# Side-chain swaps in a minibinder against a DUF4329 protein

The target is a DUF4329 domain-containing protein from Prosthecobacter dejongeii.

Target sequence: MVGNDPVNRVDYLGLATEYDSSDEAARVALTLAKELTRQSDDKSKARQNPIVSRQKDKFPRGKLGNEYGGLICAKKSCEVKYIFTGPISGDTGVVNPDKAPCPEGWFKTGEYHTHPGGGQPPQPDLTRSNVPNKDGSKQKNYVGDGREGGGDDYVYGPGEPGPGGVPSYIINSFR

Starting binder sequence: QRRDEYRIALRAAMAFVRMLPESGIDSETTERLIAAIRRAAAEPGDDDTPPEFVRRLIRVVLDVLAEAEREQQ

Every structure described here, and every gain, loss or lack of change, is a computational estimate rather than a measurement.

## Trial 1

Problem: The starting binder is the first template, meaning the best design so far. What follows from swapping its methionine 19 to leucine, in helix 1?

Solution: The swap is predicted to boost binding and enters the template. Met19 rests against target Pro87, whereas Leu19 meets neighboring Gly86. The shorter, branched side chain may suit this loop better, even though binder Met14 loses touch with target Tyr12.

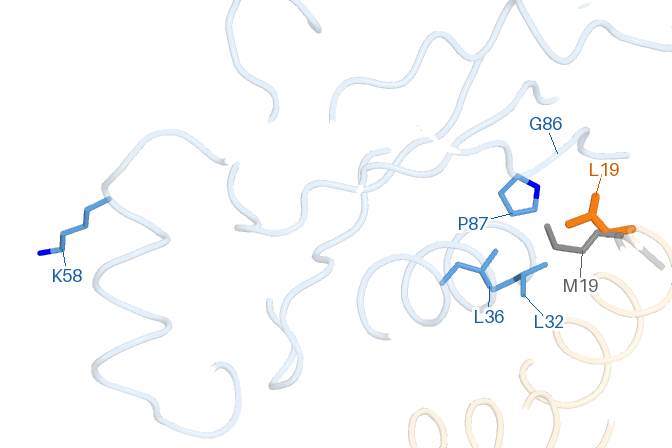
Methionine 19 (gray) to leucine (orange), with target residues including Leu32, Gly86 and Pro87 in blue. In every panel, a dashed line is a polar contact in that particular model; some don't hold up in repeat predictions, and the text doesn't count them.

## Trial 2

Problem: What happens on swapping phenylalanine 16 to tyrosine in helix 1 and isoleucine 58 to phenylalanine in helix 3?

Solution: Together they are predicted to stabilize the complex, and both carry forward. Tyr16 keeps the hydrophobic contacts with target Leu32 and Leu36, adds Ile51 and hydrogen-bonds to Asn49. The larger Phe58 retains target Glu35 and also reaches Leu32. The binder shifts as well, so neither swap can take sole credit.

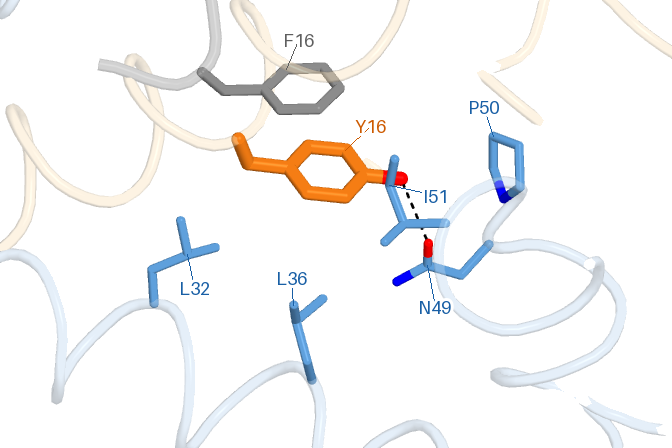
Phenylalanine 16 to tyrosine, with target Leu32, Leu36, Asn49 and Ile51.

## Trial 3

Problem: How does the template respond to alanine 12 to aspartate and tyrosine 16 to alanine, both in helix 1?

Solution: This pair is predicted to diminish binding sharply and is dropped. No reliable bound arrangement emerges. In the template, Ala12 lies against target Thr31 and Leu32, so aspartate may bury a charge there, while Ala16 lacks the ring that covers the adjoining hydrophobic patch.

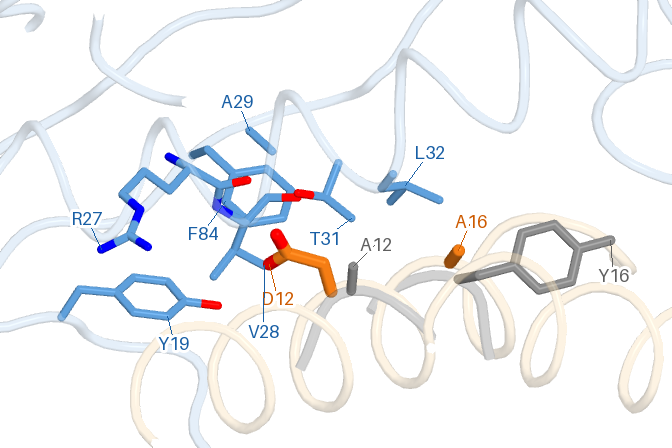
Alanine 12 to aspartate and tyrosine 16 to alanine, overlaid on the template's pose near target Val28, Thr31 and Leu32.

## Trial 4

Problem: What comes of tyrosine 16 to phenylalanine, combined with arginine 55 to valine in helix 3?

Solution: The swaps are predicted to destabilize the complex greatly, so the template stands. Phe16 keeps the ring's contacts but cannot hydrogen-bond to target Asn49. Arg55 forms a salt bridge with target Glu148 and a hydrogen bond to its backbone, whereas Val55 finds no lasting partner. Either polar loss could matter.

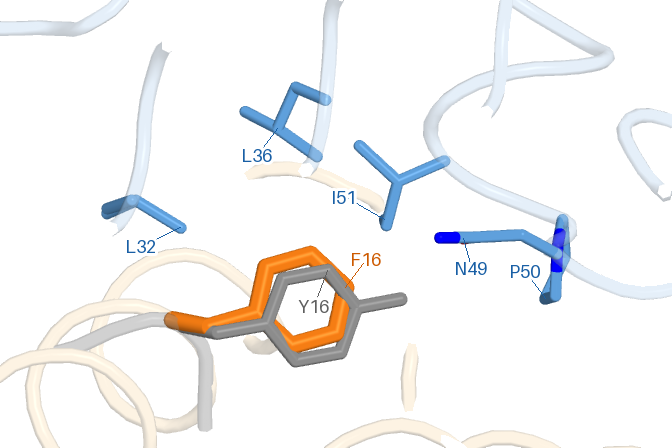
Tyrosine 16 to phenylalanine, beside target Leu32, Leu36, Asn49 and Ile51.

## Trial 5

Problem: What is the effect of leucine 19 to aspartate in helix 1 with valine 54 to phenylalanine in helix 3?

Solution: Binding is predicted to diminish steeply, and neither swap is kept. Leu19 grazes target Leu32, Ile51, Gly86 and Pro87, while Asp19 grazes only Gly86. Phe54 extends beyond target Thr31 to Leu32 and Glu35, but the binder shifts and its Phe58 loses target Leu32. Crowding, or a charge on a nonpolar surface, may be responsible.

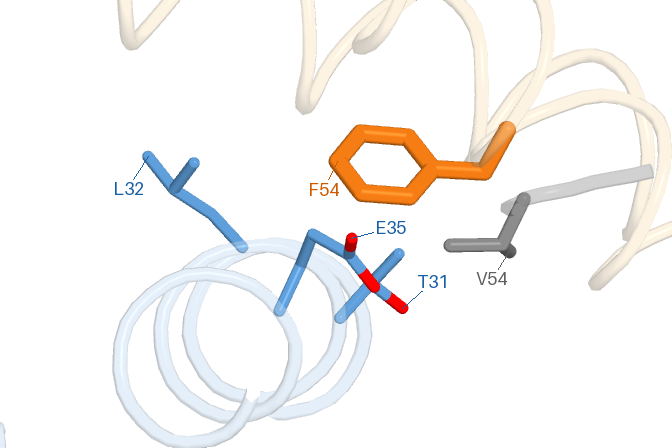
Valine 54 to phenylalanine, with target Thr31, Leu32 and Glu35.

## Trial 6

Problem: How do arginine 11 to glutamine and glutamate 22 to proline, both in helix 1, affect the design?

Solution: Predicted binding is essentially unchanged, and the template stays. Gln11 gives up salt bridges to target Asp11 and Glu24, but touches Leu15 and hydrogen-bonds to the Ala16 backbone. Pro22 loses a backbone hydrogen bond to target Arg54. The gains and losses may roughly cancel.

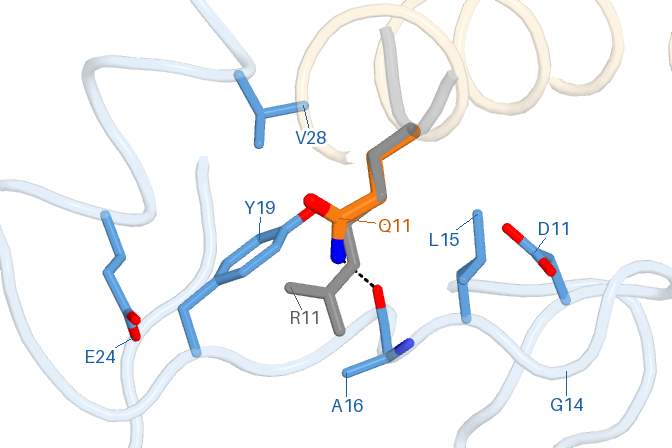
Arginine 11 to glutamine, among target Asp11, Leu15, Ala16 and Glu24.

## Trial 7

Problem: What if helix 1 takes leucine 20 to isoleucine and glutamate 22 to tryptophan?

Solution: The combination is predicted to destabilize the complex and is set aside. Ile20 only brushes target Ile51, where Leu20 sits firmly, and bulky Trp22 trades target Arg54 for Pro6 and Val7. The binder moves and its Tyr16 loses the hydrogen bond to target Asn49, which may outweigh the new contacts.

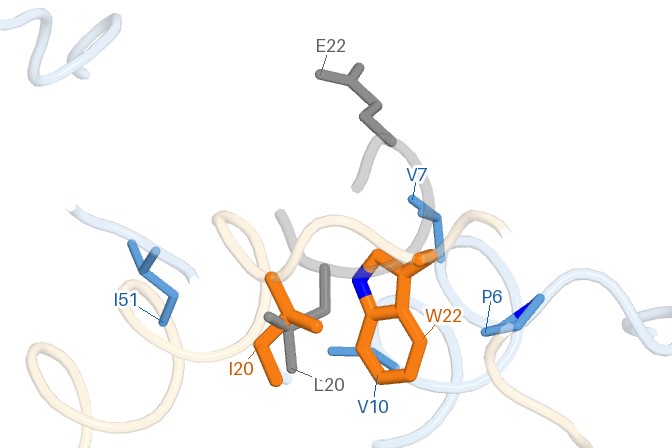
Leucine 20 to isoleucine and glutamate 22 to tryptophan, with the template overlaid on the new pose near target Pro6, Val7 and Ile51.

## Trial 8

Problem: What results from leucine 10 to methionine in helix 1 and phenylalanine 58 to alanine in helix 3?

Solution: These swaps are predicted to diminish binding severely and are discarded. The variant cannot be placed on the target with confidence. In the template, Leu10 touches target Leu13 and Gly14, and Phe58 covers target Leu32 and Glu35. Removing the ring plausibly leaves a gap, though Met10 may contribute.

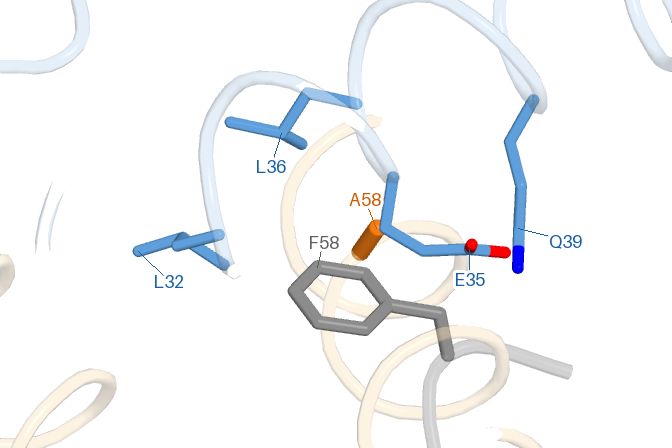
Phenylalanine 58 to alanine, with target Leu32, Glu35, Leu36 and Gln39.

## Trial 9

Problem: How does the design fare with arginine 18 to glutamine in helix 1 and arginine 55 to glutamate in helix 3?

Solution: Binding is predicted to diminish, so the template is retained. Gln18 loses hydrogen bonds to the target backbone at Gly14 and Leu15. Glu55 removes a like-charge pairing with target Arg38, but also forfeits the bonds to target Glu148, which may now repel it.

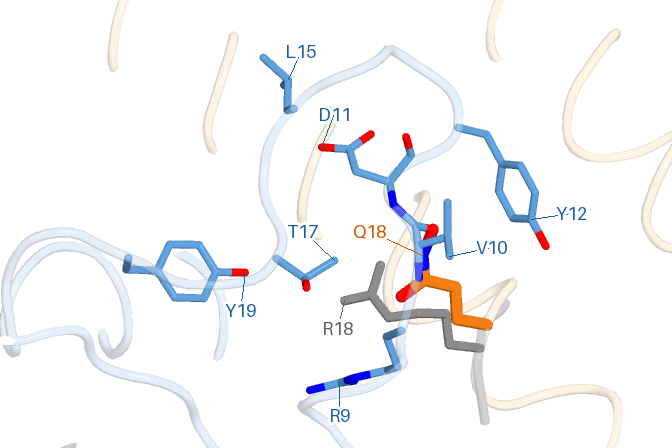
Arginine 18 to glutamine, near target Asp11, Tyr12, Leu15 and Thr17.

## Trial 10

Problem: What does isoleucine 8 to leucine, in helix 1, do alone?

Solution: It is predicted to destabilize the complex and is not adopted. Both isomers lie against target Arg27 and Val28. Elsewhere, helix 1 gains contacts while binder Leu62 loses target Gln48, so the contacts do not clearly explain the result.

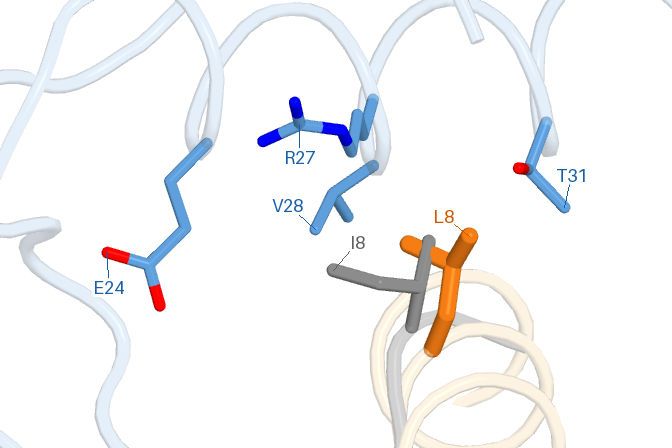
Isoleucine 8 to leucine, with target Glu24, Arg27, Val28 and Thr31.

## Trial 11

Problem: What follows from arginine 11 to proline and arginine 18 to methionine in helix 1?

Solution: The pair is predicted to diminish binding greatly, leaving the template as it is. The binder shifts, and neither new residue holds a target contact. Gone are Arg11's salt bridges to target Asp11 and Glu24 and Arg18's hydrogen bonds to the target backbone. Since the Gln11 variant tolerates losing those bridges, helix distortion by proline or the loss of Arg18 seems the likelier cause.

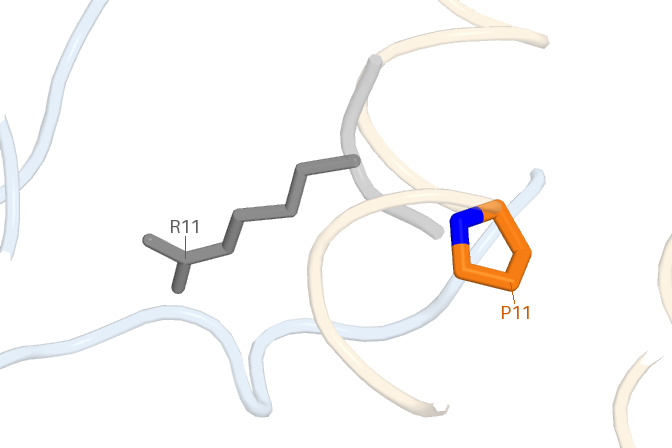
Arginine 11 to proline, with the template overlaid on the new pose and no target residue near enough to draw.

## Trial 12

Problem: What happens with alanine 12 to threonine and serine 23 to glutamine, both in helix 1?

Solution: The swaps are predicted to boost binding, and both join the template. Thr12 keeps alanine's partners, target Thr31 and Leu32. Where Ser23 only skims the surface, the longer Gln23 settles against target Pro50 and Ile51 and hydrogen-bonds to Arg54. Binder Arg18 also gains a salt bridge to target Asp11. Glutamine's reach may help, but neither swap is tested alone.

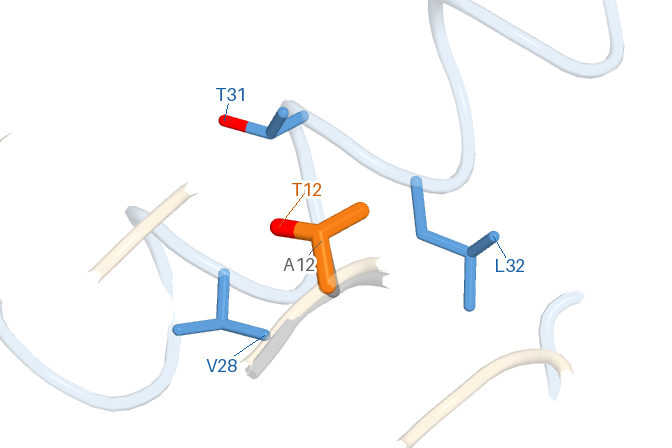
Alanine 12 to threonine, beside target Val28, Thr31 and Leu32.

## Trial 13

Problem: How does isoleucine 8 to leucine behave on this template?

Solution: Again it is predicted to diminish binding, and Ile8 stays. Leu8 still meets target Arg27 and Val28, but binder Arg11 loses target Leu15, and binder Met14 loses target Asp11 and Leu13. The repeated result suggests that isoleucine's branching near the backbone fits this spot better.

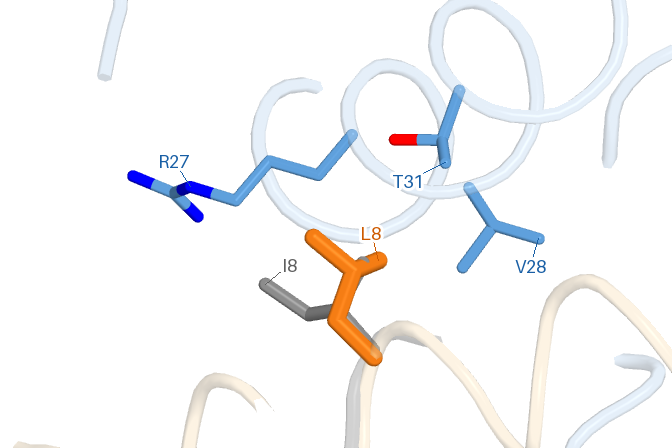
Isoleucine 8 to leucine, near target Arg27, Val28 and Thr31.

## Trial 14

Problem: What is the effect of isoleucine 34 to valine in helix 2?

Solution: The predicted stability of the complex holds about level, and the template keeps Ile34. Both side chains touch target Tyr12, so isoleucine's extra carbon appears dispensable.

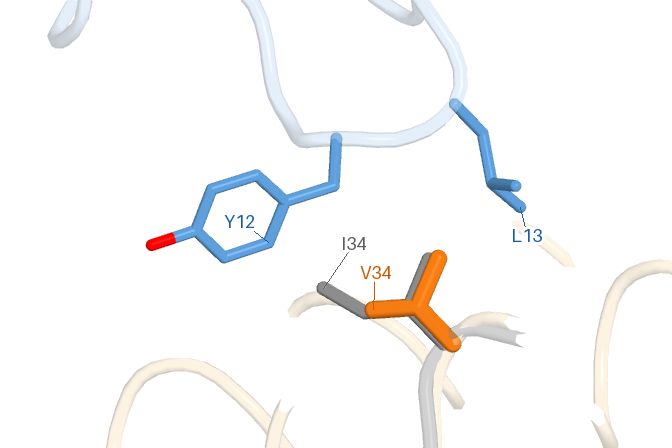
Isoleucine 34 to valine, with target Tyr12 and Leu13.

## Trial 15

Problem: What comes of tyrosine 6 to arginine in helix 1 and alanine 66 to asparagine in helix 3?

Solution: They are predicted to destabilize the complex severely and are rejected. No dependable binding pose is found. Neither original residue steadily touches the target, so contacts offer no explanation. The swaps may instead disturb the binder's own fold, as asparagine favors helices less than alanine does.

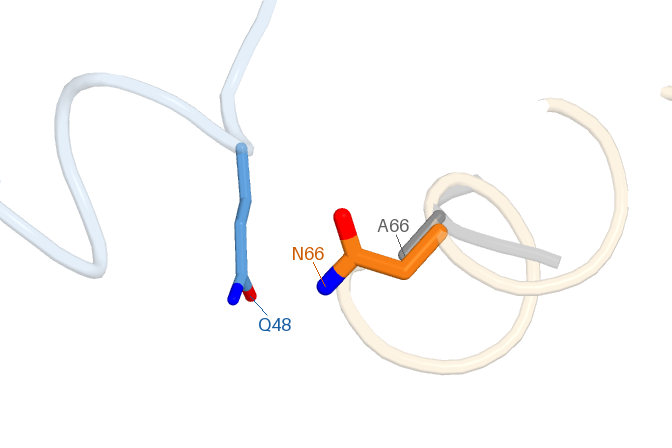
Alanine 66 to asparagine, overlaid on the template's pose near target Gln48.

## Trial 16

Problem: What if helix 1 takes threonine 12 to valine and methionine 14 to leucine?

Solution: Binding is predicted to diminish sharply, and the template stands. Val12 adds target Val28 to threonine's contacts, while Leu14 leaves target Asp11 and Leu13 for Leu15. Binder Ile8 loses target Arg27 and Val28, and binder Arg18 loses its salt bridge to target Asp11. These modest changes in chemistry may unsettle the helix's fit, though their separate effects are unknown.

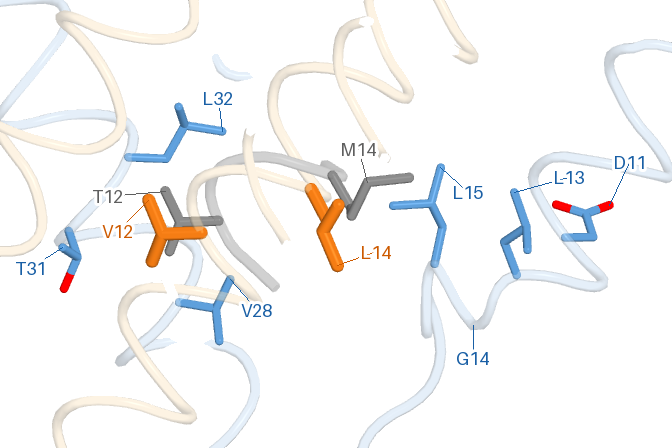
Threonine 12 to valine and methionine 14 to leucine, with target Asp11, Leu13, Leu15, Val28 and Leu32.

## Trial 17

Problem: What does arginine 7 to alanine, in helix 1, do?

Solution: The swap is predicted to leave binding about the same and is not carried forward. Arg7 leans on target Leu15, whereas Ala7 has no lasting partner, suggesting that this contact contributes little.

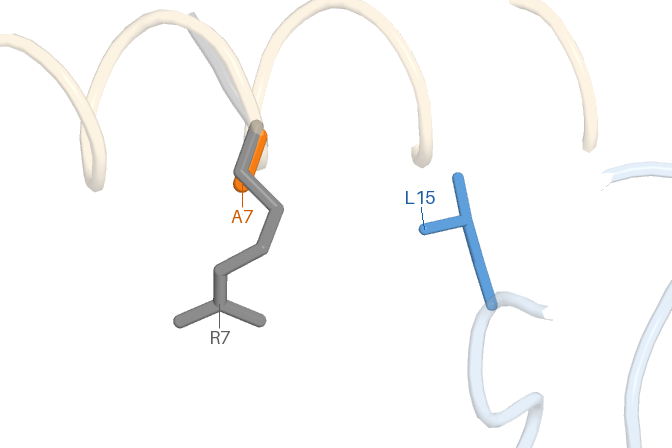
Arginine 7 to alanine, beside target Leu15.

## The resulting design

The best design is the template from trial 12, carrying Thr12, Tyr16, Leu19, Gln23 and Phe58. Together, these swaps are predicted to boost binding greatly over the start, with a confidently modelled interface.

Final binder sequence: QRRDEYRIALRTAMAYVRLLPEQGIDSETTERLIAAIRRAAAEPGDDDTPPEFVRRLFRVVLDVLAEAEREQQ

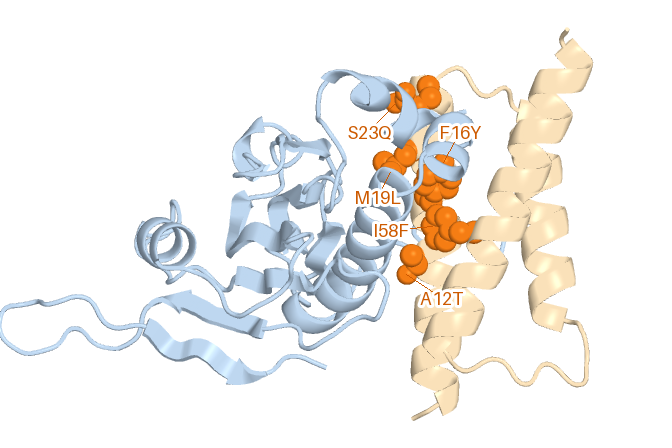
The whole final complex, with the target pale blue, the binder pale orange and side chains that differ from the start as orange spheres.

## What does this target want from a binder?

The predictions favor helices 1 and 3 covering the hydrophobic surface around target Leu32, Leu36 and Ile51. On the binder, that means aromatic rings at 16 and 58, with tyrosine's hydroxyl at 16 reaching target Asn49, and leucines at 19 and 20. They also favor isoleucine over leucine at 8, and compact Thr12 and Val54 against target Thr31.

Around this patch, the favored designs use long side chains: binder Met14 and Arg18 at target Asp11, binder Gln23 at target Arg54, and binder Arg55 at target Glu35 and Glu148. Binder positions 7 and 34 tolerate smaller residues, and 11 appears to accept glutamine.

The predictions disfavor aspartate at binder positions 12 or 19, alanine at 16 or 58, proline at 11, a bulky ring at 22 or 54, and replacing Arg18 or Arg55. These warnings come from paired swaps, so each is tentative. Even conservative pairs such as Val12 with Leu14, or changes outside the interface at 6 and 66, can sharply diminish predicted binding.